Engineer: A tryptophan sits among leucines in a largely helical site on our target, the bacterial ribonuclease VapC.

The target sequence is: MILVDTSVWVDHLRSGDSKLAAMLAEGLVLIHPLVIEELACGNILRRVELLDLLRALPKAPAASHEEALEFIAAERLYGSGLGAVDVHLMASARLGHAKIWSRDKALHRAAKRLNLHLPPQQLPH

The starting 90-residue minibinder is: SEPIFELLRVLNVALIRNLGENLQRIIGIHLDFIRRFADDDTDDEDERERENAFARDTYDALRRKLERQGAEEGIREITEAYREFERKRQ

Analyst: All structures here are model-generated, and the effects on binding are predicted from them, not measured. The starting binder has no reliable placement on the target.

Engineer: What does the swap F33->W do in the binder's second helix?

Analyst: It is predicted to leave binding about the same. The aromatic ring system grows, but the binder's position stays uncertain, so there are no contacts to compare. The start remains the current lead.

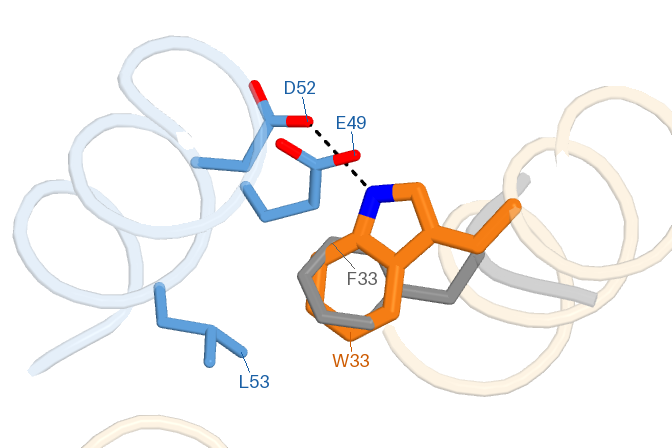
Binder swap F33->W is shown with the old side chain in gray, the new one in orange, and target E49, D52 and L53 in blue. Dashes in these pictures mark polar contacts in a single prediction; the text goes by what most predictions agree on, which may be fewer bonds.

Engineer: And L7->Y, in the first helix?

Analyst: That mutant is predicted to weaken binding. Tyrosine is bulkier and more polar than leucine and may fit less well, though neither version docks clearly enough to tell.

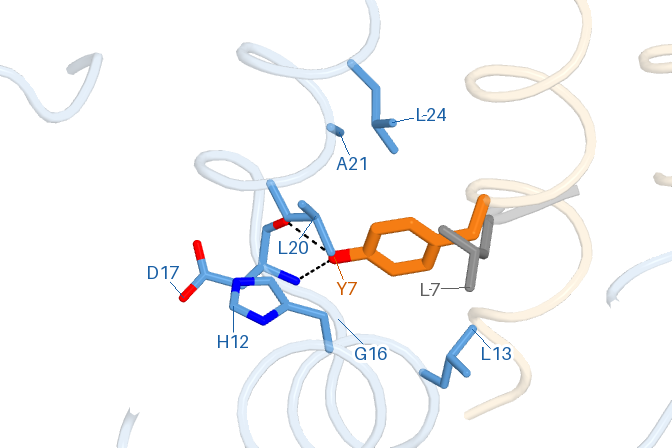
Binder swap L7->Y appears with target H12, L13, G16, D17, L20, A21 and L24.

Engineer: What about E47->M, in the third helix?

Analyst: Predicted binding hardly moves. Replacing an acid with a flexible, nonpolar side chain leaves the placement unresolved, and the swap is dropped.

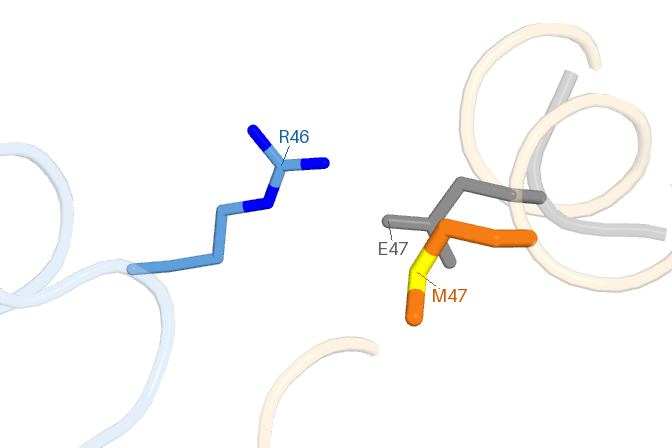
Binder swap E47->M is drawn with target R46.

Engineer: How does N18->I fare, in the loop after the first helix?

Analyst: No real change in binding is expected. A polar amide becomes a branched hydrocarbon, still without a dependable interface.

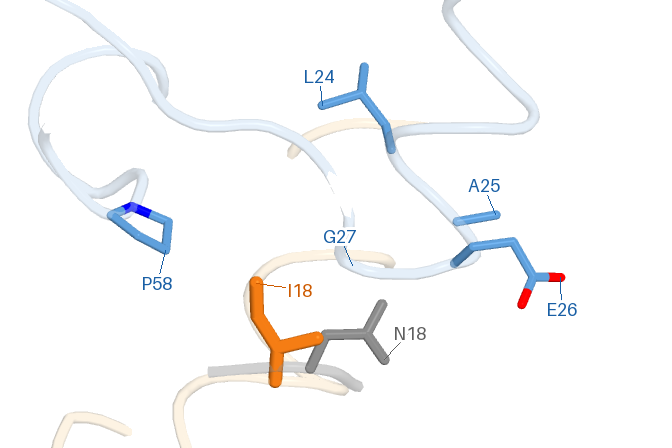
Binder swap N18->I appears with target L24, A25, E26, G27 and P58.

Engineer: Suppose L8->Y in the first helix comes with L19->V in that loop.

Analyst: The pair is predicted to weaken binding. One swap adds a ring and the other shortens a side chain, but I can neither separate their effects nor point to a trustworthy contact.

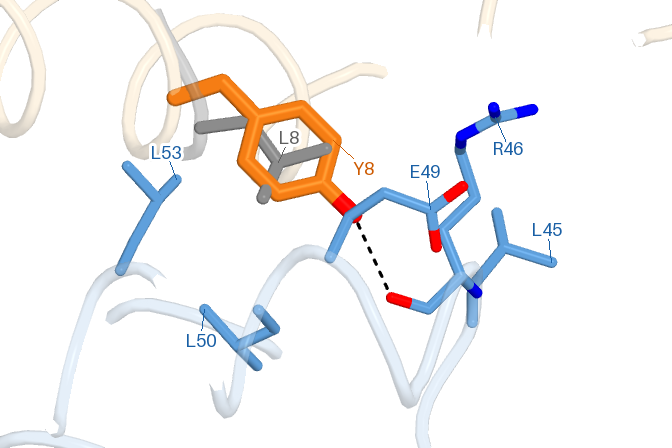
Binder swap L8->Y is shown with target L45, R46, E49, L50 and L53.

Engineer: And L8->D alone?

Analyst: This too is predicted to weaken binding, with the docking still uncertain. Aspartate adds charge, removes nonpolar surface and suits helices less well than leucine, any of which might matter.

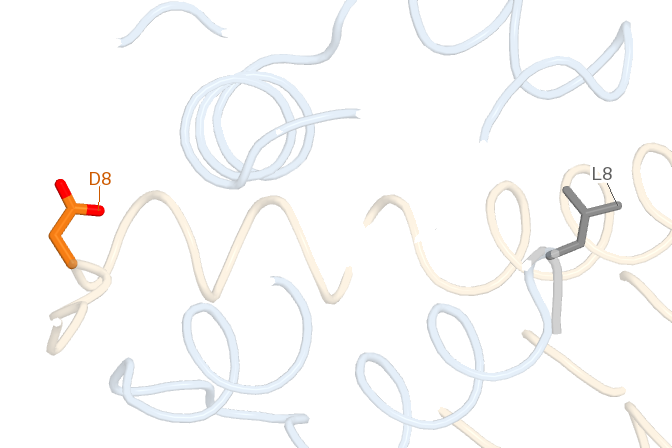
Binder swap L8->D is shown with the old binder laid onto the new pose and no target residue near enough to draw.

Engineer: What of I4->T in the first helix, with E47->L in the third?

Analyst: Together they are predicted to make little difference to binding. One position becomes more polar and the other less, without settling the binder anywhere. The start is still the current lead.

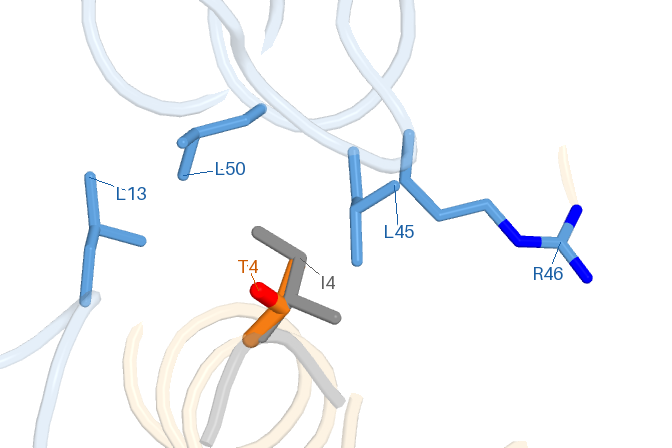
Binder swap I4->T appears with target L13, L45, R46 and L50.

Engineer: What does V10->A do in the first helix?

Analyst: It is predicted to strengthen binding greatly. The binder now has a well-defined position, with its A10 resting against target A21 and L24. I infer that valine's branched side chain crowds this target helix, whereas a single methyl group allows a close approach. Alanine also favors helix formation. This mutant becomes the current lead.

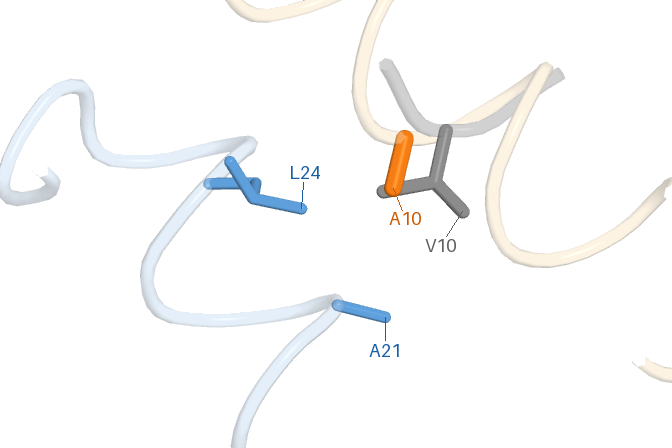
Binder swap V10->A is drawn with target A21 and L24.

Engineer: On that background, what about E6->D in the same helix?

Analyst: Binding is predicted to hold steady. Binder E6 lies against target H12, while the shorter aspartate only grazes it, which suggests that this contact contributes little. E6 stays.

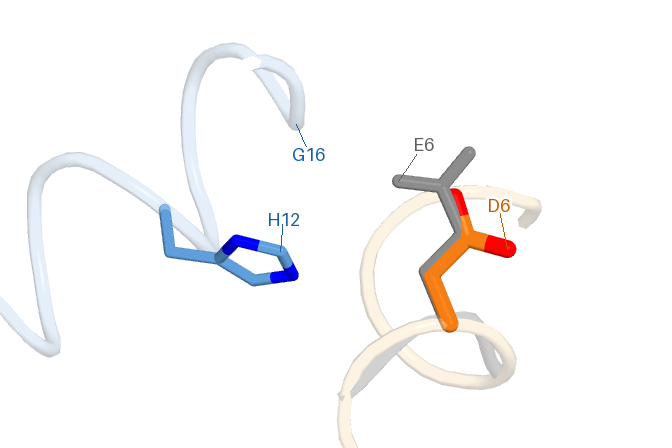
Binder swap E6->D appears with target H12 and G16.

Engineer: And F33->I in the second helix, with D60->R in the third?

Analyst: This mutant is predicted to strengthen binding by a wide margin, and both swaps enter the current lead. Binder F33 touches target E49, D52 and L53; I33 keeps E49 and L53, and binder I29 now reaches L53 as well. Removing the ring may let the second helix settle against that leucine. Binder position 60 makes no lasting target contact either way, but reversing its charge could affect the fold or longer-range attraction, so neither swap gets sole credit.

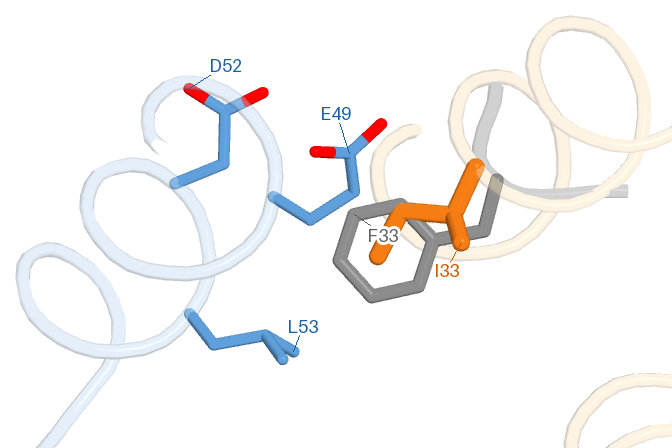
Binder swap F33->I is shown with target E49, D52 and L53.

Engineer: How does E6->D behave in this new setting?

Analyst: Again, predicted binding is essentially unchanged. Aspartate keeps the charge but loses most of glutamate's contact with target H12, and the current lead retains E6.

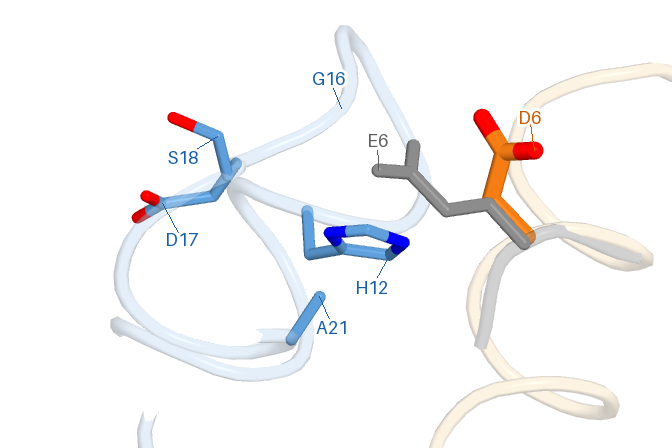
Binder swap E6->D appears with target H12, G16, D17, S18 and A21.

Engineer: What about N12->S, in the binder's first helix?

Analyst: Serine is predicted to strengthen binding, and it joins the current lead. Neither side chain touches the target consistently, so local contacts don't explain this. Elsewhere, binder P3 now meets target G16 and binder R36 meets target E49, although binder R25 comes near the similarly charged target R55. A small shift in how the binder sits may be responsible.

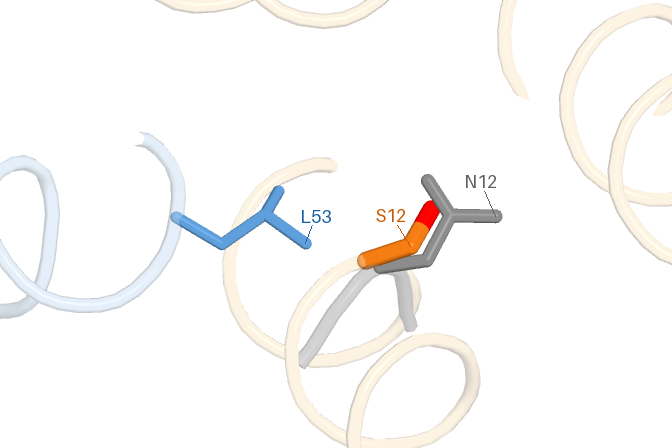
Binder swap N12->S is drawn with target L53.

Engineer: And L8->V, a turn earlier in that helix?

Analyst: The swap is predicted to weaken binding, so L8 stays. Leucine spans target R46, E49, L50 and L53, while valine reaches only L53. Binder I4 gains target L13, but binder A10, V13 and R17 lose their contacts with target L24, A25 and E26, respectively. Valine seems too short here, and the helix may tilt in response. With the aspartate and tyrosine mutants also faring worse, leucine's shape probably matters along with its nonpolar character.

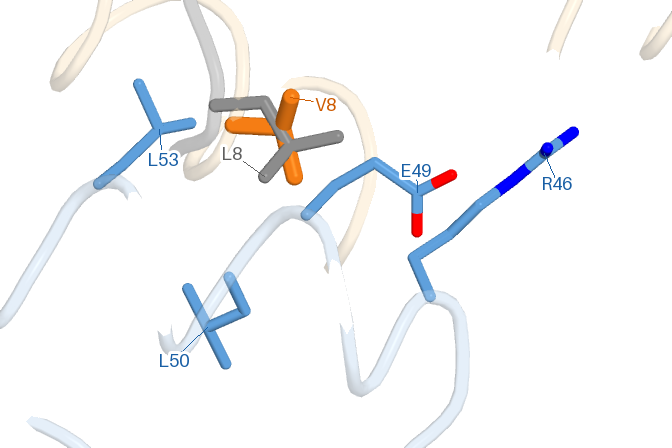
Binder swap L8->V appears with target R46, E49, L50 and L53.

Engineer: What does R25->K do in the second helix?

Analyst: It is predicted to leave binding much as it is. Binder R25 hydrogen-bonds to the backbone of target R55 and leans on A56, but sits near the positive charges of R55 and K59. Lysine keeps only the A56 contact, and binder P3 loses target L13. Reduced repulsion may offset those losses. R25 is retained.

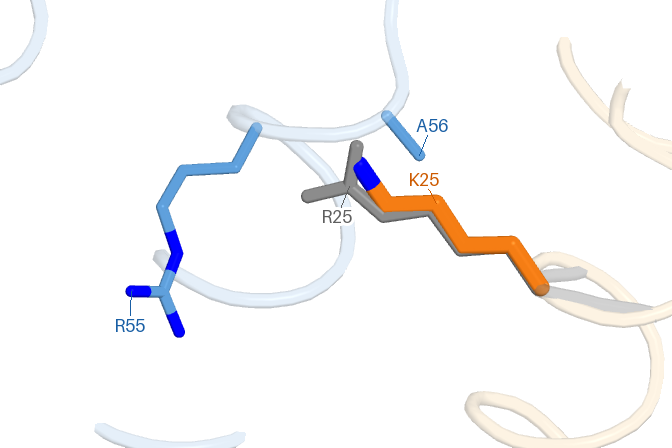
Binder swap R25->K is shown with target R55 and A56.

Engineer: And R17->K, at the end of the first helix?

Analyst: Expected binding is about level, and the current lead stands. Both side chains hydrogen-bond to the backbone of target A25. Lysine gives up arginine's packing against target E26, and binder P3 again loses target L13, apparently at little cost.

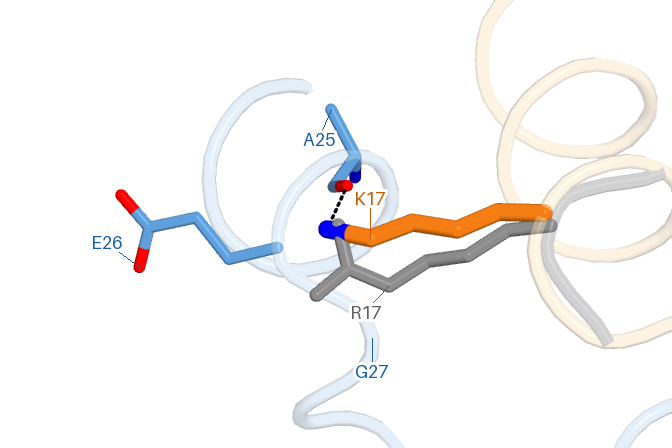
Binder swap R17->K appears with target A25, E26 and G27.

Engineer: What if R25->K comes with H30->D, both in the second helix?

Analyst: That combination is predicted to weaken binding sharply. In the current lead, R25 engages target R55 and A56 while H30 just brushes target L53; the mutant can no longer be placed reliably. Since R25->K alone changes little, suspicion falls on H30->D, by itself or together with the lysine. A carboxylate near nonpolar surface could be costly, or could disturb the binder's own packing.

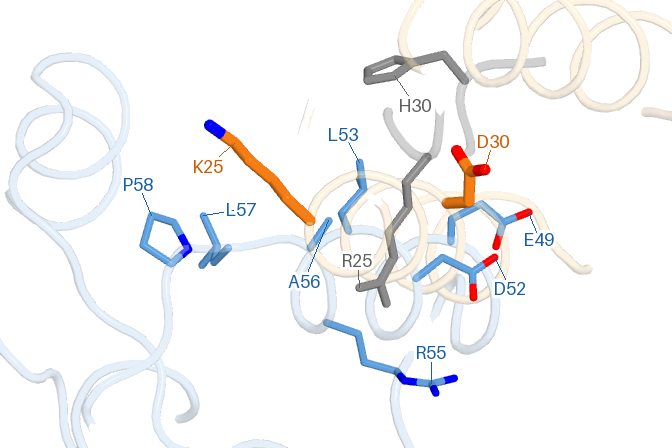
The binder mutant with R25->K and H30->D is laid onto the earlier design's pose, with target E49, D52, L53, R55, A56, L57 and P58.

Engineer: Which design comes out best overall?

Analyst: The one carrying V10->A, N12->S, F33->I and D60->R, which together are predicted to strengthen binding greatly over the start.

Its sequence is: SEPIFELLRALSVALIRNLGENLQRIIGIHLDIIRRFADDDTDDEDERERENAFARDTYRALRRKLERQGAEEGIREITEAYREFERKRQ

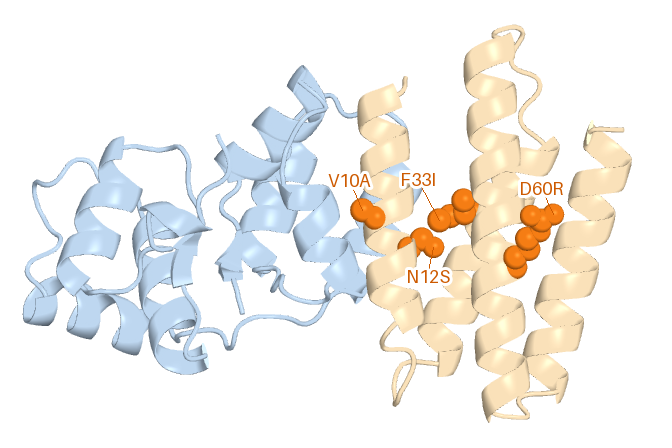
The whole final complex shows the target in pale blue and the binder in pale orange, with side chains that differ from the start as orange spheres.

Engineer: So what does this target want from a binder?

Analyst: The predictions favor a nonpolar face on the first helix. Binder L7 and L11 meet the target's tryptophan, W9, and nearby leucines, while binder I4, L8 and L15 cover the target stretch from L45 to L57. Size matters in both directions: position 8 does best with leucine's reach, and position 10 with a small alanine against target A21 and L24.

On the second helix, they favor aliphatic I29 and I33 against target L53, though I33 is only assessed together with R60. Serine is preferred to asparagine at binder position 12, apparently indirectly.

Polar contacts surround this core in the model. Binder R36 forms salt bridges with target E49 and D52, and binder D40, E47 and E51 pair with target R46, though no mutant establishes what those bridges are worth. Binder R17 and R25 hydrogen-bond to the target backbone, and each tolerates lysine, just as position 6 tolerates aspartate.

The predictions argue against tyrosine at binder position 7, valine or aspartate at 8, valine at 10 and, probably, aspartate at 30.